Antibody Fv mutants against a Mortierellaceae SCP2 domain-containing protein

The target is an SCP2 domain-containing protein from Mortierellaceae: MSNRPSAKAIAKLNASTLFPEIRKEITANPSLFAIHGFFIFNITKRGVPMTEWYLLFQGFDAPAVVSQKRPEIPKAKRDQDPIPVAILQIEDSDLLNFMSGGLTGARGIVSGKIKIAGAIELAEQLEQIFKKAKGPEKTLAYLEHKRGKSERARARL

The starting Fv, numbered sequentially along each chain: VH: QVQLVQSGAEVKKPGSSVKVSCKASGYIFFIYSISWVRQAPGQGLEYLGYISIVFGTTNYNDKFKGRVTITADKSTSTAYMELSSLRSEDTAVYYCARADYGSDSDGFDVWGQGTMVTVSS VL: DVVMTQSPLSLPVTLGQPASISCRSSQSFDEDYPGDYFYWFQQRPGQSPRRLIYKISNRDSGVPDRFSGSGSGTDFTLKISRVEAEDVGVYYCMQDLGFPPTFGQGTKLEIK

A model of the two together, with the target as the first chain:
Amino acid sequence: MSNRPSAKAIAKLNASTLFPEIRKEITANPSLFAIHGFFIFNITKRGVPMTEWYLLFQGFDAPAVVSQKRPEIPKAKRDQDPIPVAILQIEDSDLLNFMSGGLTGARGIVSGKIKIAGAIELAEQLEQIFKKAKGPEKTLAYLEHKRGKSERARARL
Amino acid sequence: QVQLVQSGAEVKKPGSSVKVSCKASGYIFFIYSISWVRQAPGQGLEYLGYISIVFGTTNYNDKFKGRVTITADKSTSTAYMELSSLRSEDTAVYYCARADYGSDSDGFDVWGQGTMVTVSS
Amino acid sequence: DVVMTQSPLSLPVTLGQPASISCRSSQSFDEDYPGDYFYWFQQRPGQSPRRLIYKISNRDSGVPDRFSGSGSGTDFTLKISRVEAEDVGVYYCMQDLGFPPTFGQGTKLEIK
């Protein structure tokens, strides 16, 4: 029947707040994220495709892109291989566990919670870089802040 | 440059099958979908189905379910559409088109040149 | 299936004059849907379809700014502010909100 999620449904996804925060982290750590790779995160909810997020890393040649709009893929320079590409499909709820460190990429793949195609080694590299940038700790802190805010709002009346 | 090049025209007898190829170049094949659309002579456009290349997921218009099969070969960057139990009403130009059903719906932005399939006795 | 109904089906236009093509959907494109999965295609004589407009009003690269798309709900319009000889062809609307995607019947634009 309808095959398209609503704007309200997409806005409620964890991905819709997490990826903009990831963009801030990448911007703050340009040398740490100075890799060459293109990542596509296919976000599902109850098995239904909801949105895609694109992460394009071009080393120091250009700023990283984090967007819901598919970027133009750069052509390989003469002496360089084409940019490696990885696609990950993950449930929105599992995305939280993945970003907070509760679900490793390896366990996600083995359990079927993460489907991956393309350059798997690139995805492992990004996971390790995210850990070095304290990404899981920052995700947990964000989630705790959000929970505390919600509890205070409910307690007021 | 992004391009989709299709196989040549076919003449088929009723009851037979046809398999049309669509070779992609100039982009990363497996991160898009390929859709198939047909156009009978002097008529409008009719959708057949798609394949999501990355995971091989297909979906077919119910009007063709059981007769249409869409496949892809990542190693050759080629998608295929096979239509079986052909009837004279299946005479049409068959197009492949690139589609992206992600968050930024840029579907059908590149079309192949078309393949004429003629079904006659 | 969602039915897309175009009018007119034949559109003779004098060079340099405006043209307007309407498309009506049997199902509403609610403002809550993020993609506005509504498109316009142009098919010149003897050629494959070419996408002109995506997401109701966005022109594809290389499409002249004399083409504009608008609409909401069930009613959509493609306008050509000043028709040129190269605009001859058949124009199709398409929805991709519900599977399968469906096309309008086409509007044949001709120069009088």

Every structure and binding effect here is computed rather than measured.

1. Heavy-chain D100Y replaces a CDR-H3 aspartate that forms a salt bridge with target Arg70 and sits near target Glu52. The edit is predicted to be strongly advantageous, and this mutant becomes the working design. Tyr100 lies against target Arg70 and Tyr54 and hydrogen-bonds to the latter, while heavy-chain Ser103 gains a hydrogen bond to Glu52. Relief of acid-to-acid repulsion and the new aromatic packing probably outweigh the losses, which include the salt bridge and heavy-chain Ile31's backbone bond to Arg70.

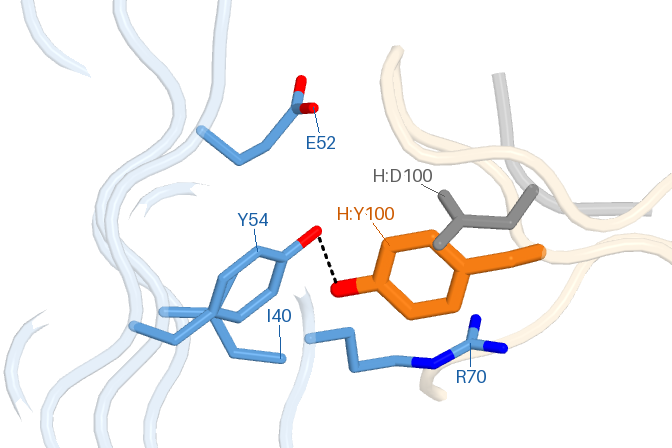
Heavy-chain D100Y, with the old side chain in gray, the new one in orange, and target Ile40, Glu52, Tyr54 and Arg70 in blue. Dashes in these pictures mark polar contacts in a single prediction; some don't hold up in repeat predictions, and the text doesn't count them.

2. Light-chain E31K reverses the charge of a CDR-L1 residue that only grazes target Ala7. The swap is predicted to be tolerated, with no real gain, so Glu31 stays. The lysine finds no lasting partner, which suggests that this side chain is too peripheral for its charge to matter.

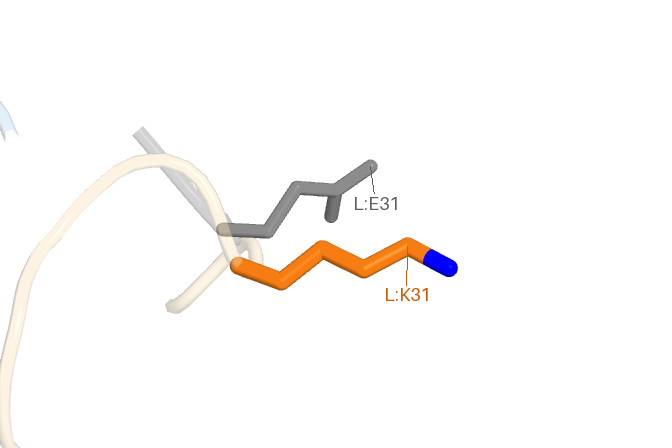
Light-chain E31K, with no target residue near enough to draw.

3. Light-chain P34H changes a CDR-L1 proline resting on target Ala7. This mutant is predicted to destabilize the complex and is set aside. His34 only brushes target Ser2. Elsewhere, heavy-chain Ile31 loses its packing with target Ile87, and heavy-chain Asp104 gains a salt bridge to target Arg70. The larger ring may fit poorly here and shift how the whole Fv sits.

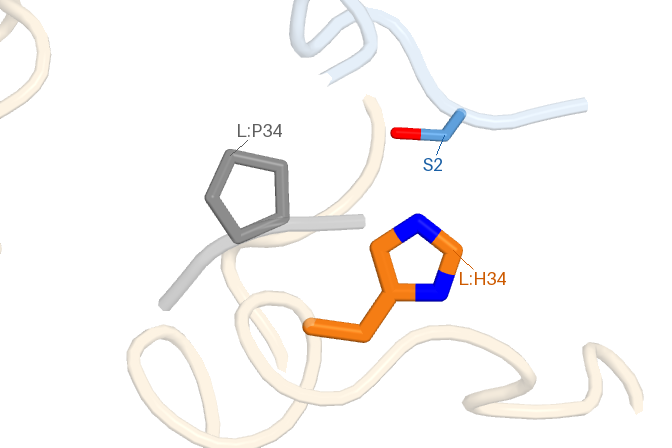
Light-chain P34H beside target Ser2, with the old binder laid onto the new pose.

4. Heavy-chain S52Y enlarges a CDR-H2 serine that has no consistent contact with the target. Tyrosine is predicted to stabilize the complex, and it joins the working design. It packs against and hydrogen-bonds to Asn42 on a target strand, apparently spanning a gap that serine cannot. CDR-H3 may contribute too, as heavy-chain Tyr101 now meets target Pro49 and heavy-chain Gly102 makes a backbone hydrogen bond to target Arg4.

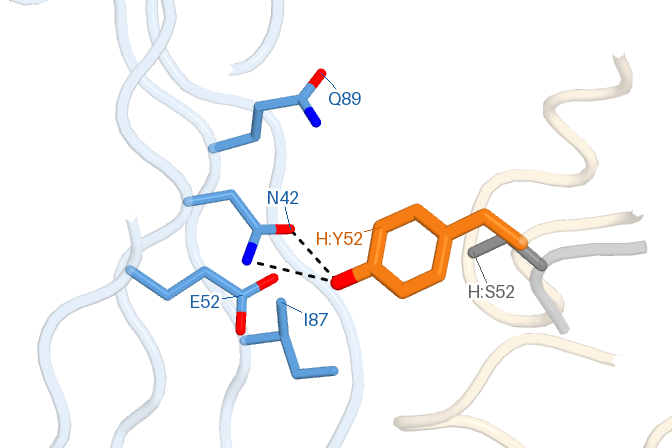
Heavy-chain S52Y with target Asn42, Glu52, Ile87 and Gln89.

5. Light-chain G98Q adds a side chain in CDR-L3, where glycine skims target Met1, Ser2 and Asn3. The predicted effect is neutral, and the edit is not kept. Gln98 leans on Met1 and hydrogen-bonds to its backbone. Chain ends are often mobile, so holding this one may earn little.

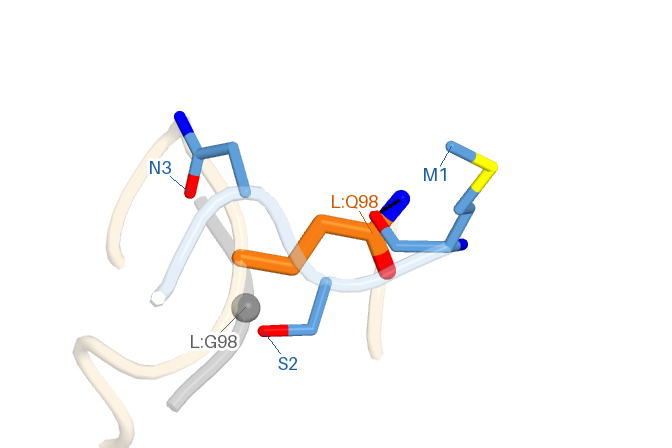
Light-chain G98Q with target Met1, Ser2 and Asn3.

6. Heavy-chain V54A trims a CDR-H2 valine that sits against target Ile87. The smaller residue is predicted to be advantageous and is carried forward. Ala54 has only light contact with target Ile87 and Ala117, but heavy-chain Phe30 and Phe55 both gain packing against Ala117. Removing bulk likely lets these rings settle closer to the target's sheet.

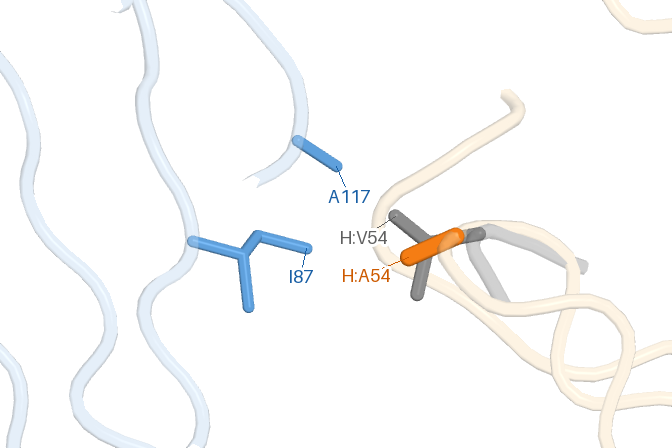
Heavy-chain V54A with target Ile87 and Ala117.

7. Heavy-chain F30A removes a CDR-H1 ring that covers target Val85, Ile87, Ala117 and Gly118. Its removal is predicted to be tolerated, though without benefit, so the working design keeps Phe30. Ala30 hardly reaches Ile87, while heavy-chain Ala54 now packs against that residue. This may partly compensate, but the contacts don't fully explain why the ring is dispensable.

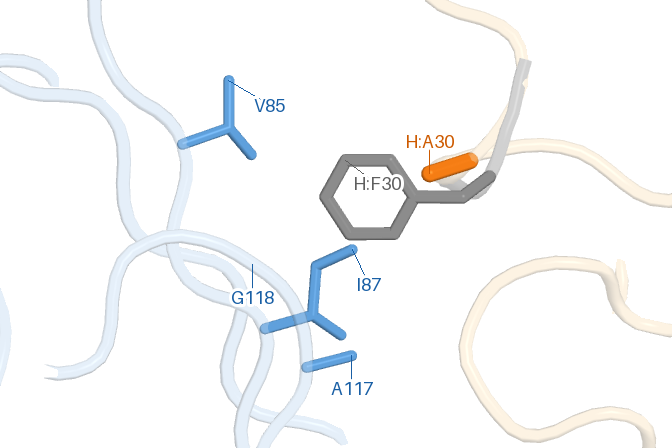
Heavy-chain F30A with target Val85, Ile87, Ala117 and Gly118.

8. Heavy-chain A54L puts a longer, branched side chain where alanine lightly touches target Ile87 and Ala117. It is predicted to be severely damaging, and Ala54 stays. No reliable bound arrangement emerges, so there are no new contacts to read. With alanine ahead of valine and leucine far behind alanine, the likely explanation is a shortage of room.

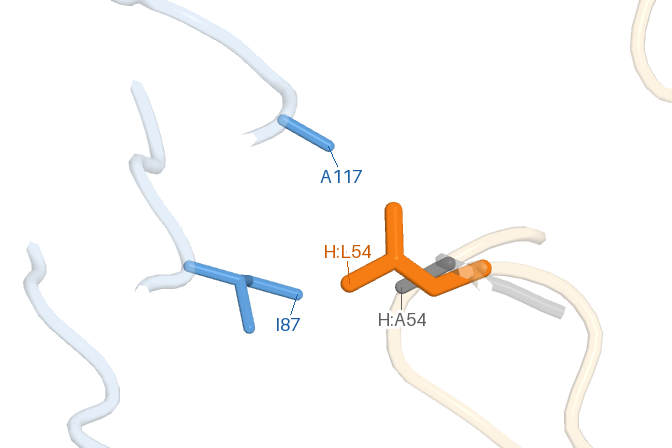
Heavy-chain A54L with target Ile87 and Ala117.

9. Heavy-chain F55Q swaps an amide for the CDR-H2 ring lying across target Ile87, Gln89, Lys115, Ile116 and Ala117. The edit is predicted to destabilize the complex and is dropped. Gln55 still touches Gln89 and hydrogen-bonds to the Lys115 backbone, but gives up the remaining packing. A polar bond seems a poor trade for broad nonpolar coverage of these strands.

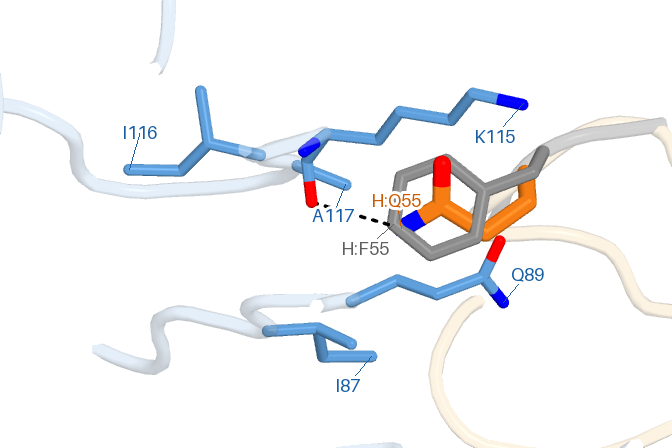
Heavy-chain F55Q with target Ile87, Gln89, Lys115, Ile116 and Ala117.

10. Light-chain Y37P replaces a CDR-L1 tyrosine that flanks target Arg4. Predicted binding is essentially unchanged, and the working design retains tyrosine. Proline also packs against Arg4, so an aromatic ring appears unnecessary. Meanwhile, heavy-chain Ser103 takes over the backbone hydrogen bond to Arg4 from its neighbor Gly102 and also bonds to the backbone of target Met50.

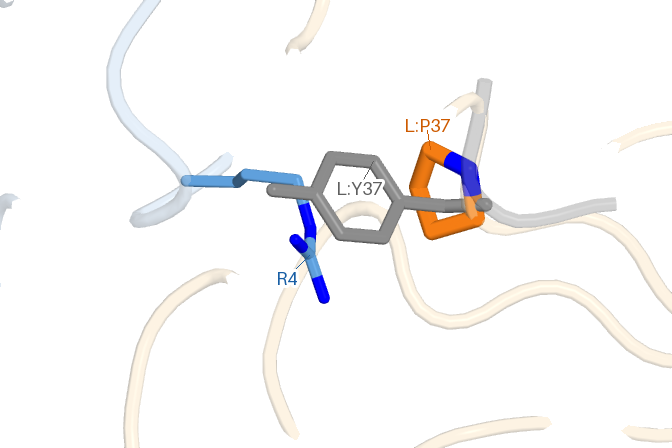
Light-chain Y37P with target Arg4.

11. Heavy-chain F55Y adds a hydroxyl to the ring that contacts target Ile87, Gln89, Lys115, Ile116 and Ala117. This is predicted to destabilize the complex greatly, so Phe55 remains. Tyr55 keeps that packing except at Ile116 and hydrogen-bonds to the Lys115 backbone. The contacts alone don't explain so large a penalty. Perhaps the hydroxyl is costly to bury or displaces the ring, and glutamine's result likewise suggests that polar groups suit this spot poorly.

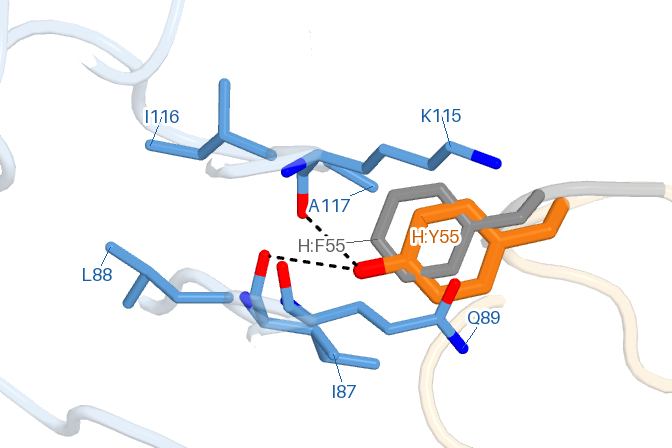
Heavy-chain F55Y with target Ile87, Leu88, Gln89, Lys115, Ile116 and Ala117.

12. Heavy-chain I31W alters a CDR-H1 isoleucine that nestles against target Ile40 and Ile87 and, in the working design, again makes a backbone hydrogen bond to target Arg70. The mutant is predicted to be highly damaging and is discarded. Trp31 keeps that bond and Ile40, but trades Ile87 for target Phe38, Ile73 and Val85. Heavy-chain Ile28 loses Ile73 and heavy-chain Phe30 loses Val85, so the indole probably crowds its own loop.

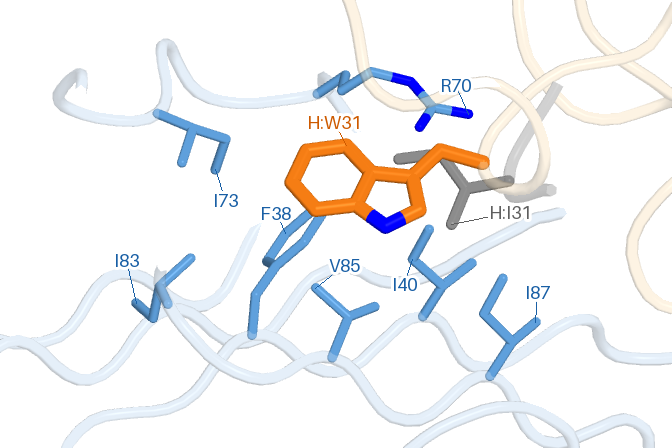
Heavy-chain I31W with target Phe38, Ile40, Arg70, Ile73, Ile83, Val85 and Ile87.

13. Light-chain P34D places an acid where proline now contacts target Ser6, Ala7 and Ile10. Aspartate is predicted to be tolerated, leaving the working design as it is. Asp34 only grazes Ala7, but light-chain Asp32 and Tyr37 gain hydrogen bonds to the backbones of target Lys8 and Pro5, respectively. These may offset the lost packing, hinting that histidine's problem is its bulk or shape more than the absence of proline.

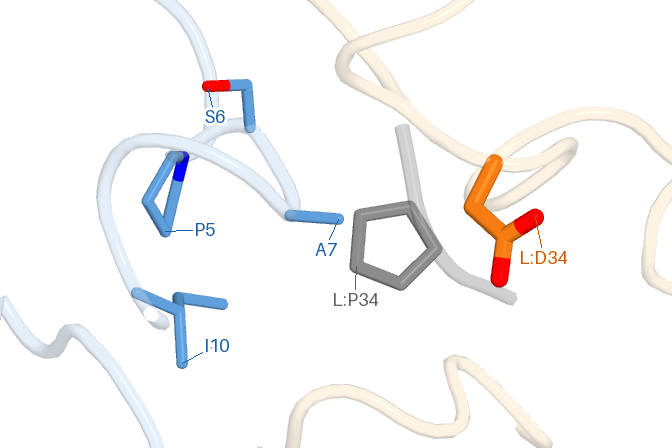
Light-chain P34D with target Pro5, Ser6, Ala7 and Ile10.

14. Heavy-chain I31E introduces a charge where isoleucine meets target Ile40 and Ile87 and bonds through its backbone to target Arg70. The prediction is neutral, and Ile31 is retained. Glu31 forms a salt bridge with Arg70 and touches target Val85, plausibly balancing the hydrophobic contacts it gives up. Unlike tryptophan, it may be slim and flexible enough to fit.

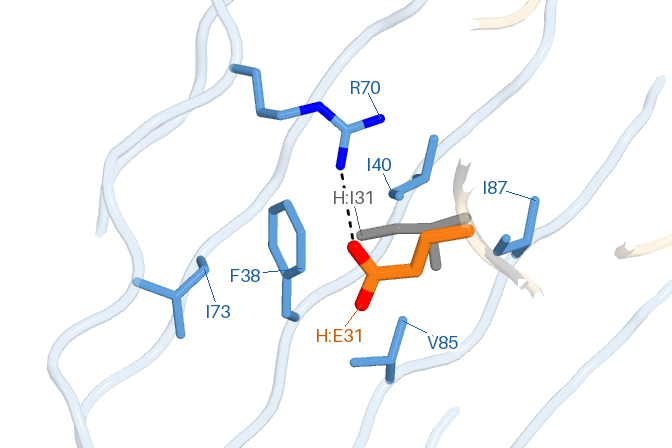
Heavy-chain I31E with target Phe38, Ile40, Arg70, Ile73, Val85 and Ile87.

The best design overall carries heavy-chain D100Y, S52Y and V54A. Its interface is confidently modelled, and it is predicted to bind far better than the starting Fv.

Final sequence: VH: QVQLVQSGAEVKKPGSSVKVSCKASGYIFFIYSISWVRQAPGQGLEYLGYIYIAFGTTNYNDKFKGRVTITADKSTSTAYMELSSLRSEDTAVYYCARAYYGSDSDGFDVWGQGTMVTVSS VL: DVVMTQSPLSLPVTLGQPASISCRSSQSFDEDYPGDYFYWFQQRPGQSPRRLIYKISNRDSGVPDRFSGSGSGTDFTLKISRVEAEDVGVYYCMQDLGFPPTFGQGTKLEIK

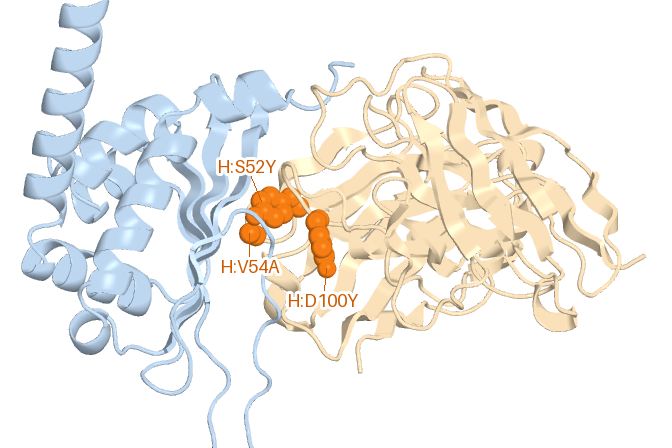
The final complex, with the target in pale blue, the binder in pale orange and the side chains that differ from the start as orange spheres.

Against this target, the predictions favor a closely fitted nonpolar surface over the strands bearing Ile87 and Ala117, with phenylalanine at heavy-chain 55 and a small residue at 54. They favor tyrosine over aspartate at heavy-chain 100, beside target Arg70 and Glu52. Tyrosine is also preferred at heavy-chain 52, where it reaches polar strand residues and, in the final model, hydrogen-bonds to target Glu52. Heavy-chain 31 accepts isoleucine or glutamate, and the ring at heavy-chain 30 appears optional.

The light chain holds the target's N-terminal segment, with an Asp96 salt bridge to target Arg4, packing from Tyr33 and backbone hydrogen bonds from Asp32 and Leu97, though no mutant tests these four directly. Nearby light-chain edits bring no predicted gain. The predictions argue against bulk at heavy-chain 54 and 31, polar groups at heavy-chain 55 even when they add a hydrogen bond, and histidine at light-chain 34.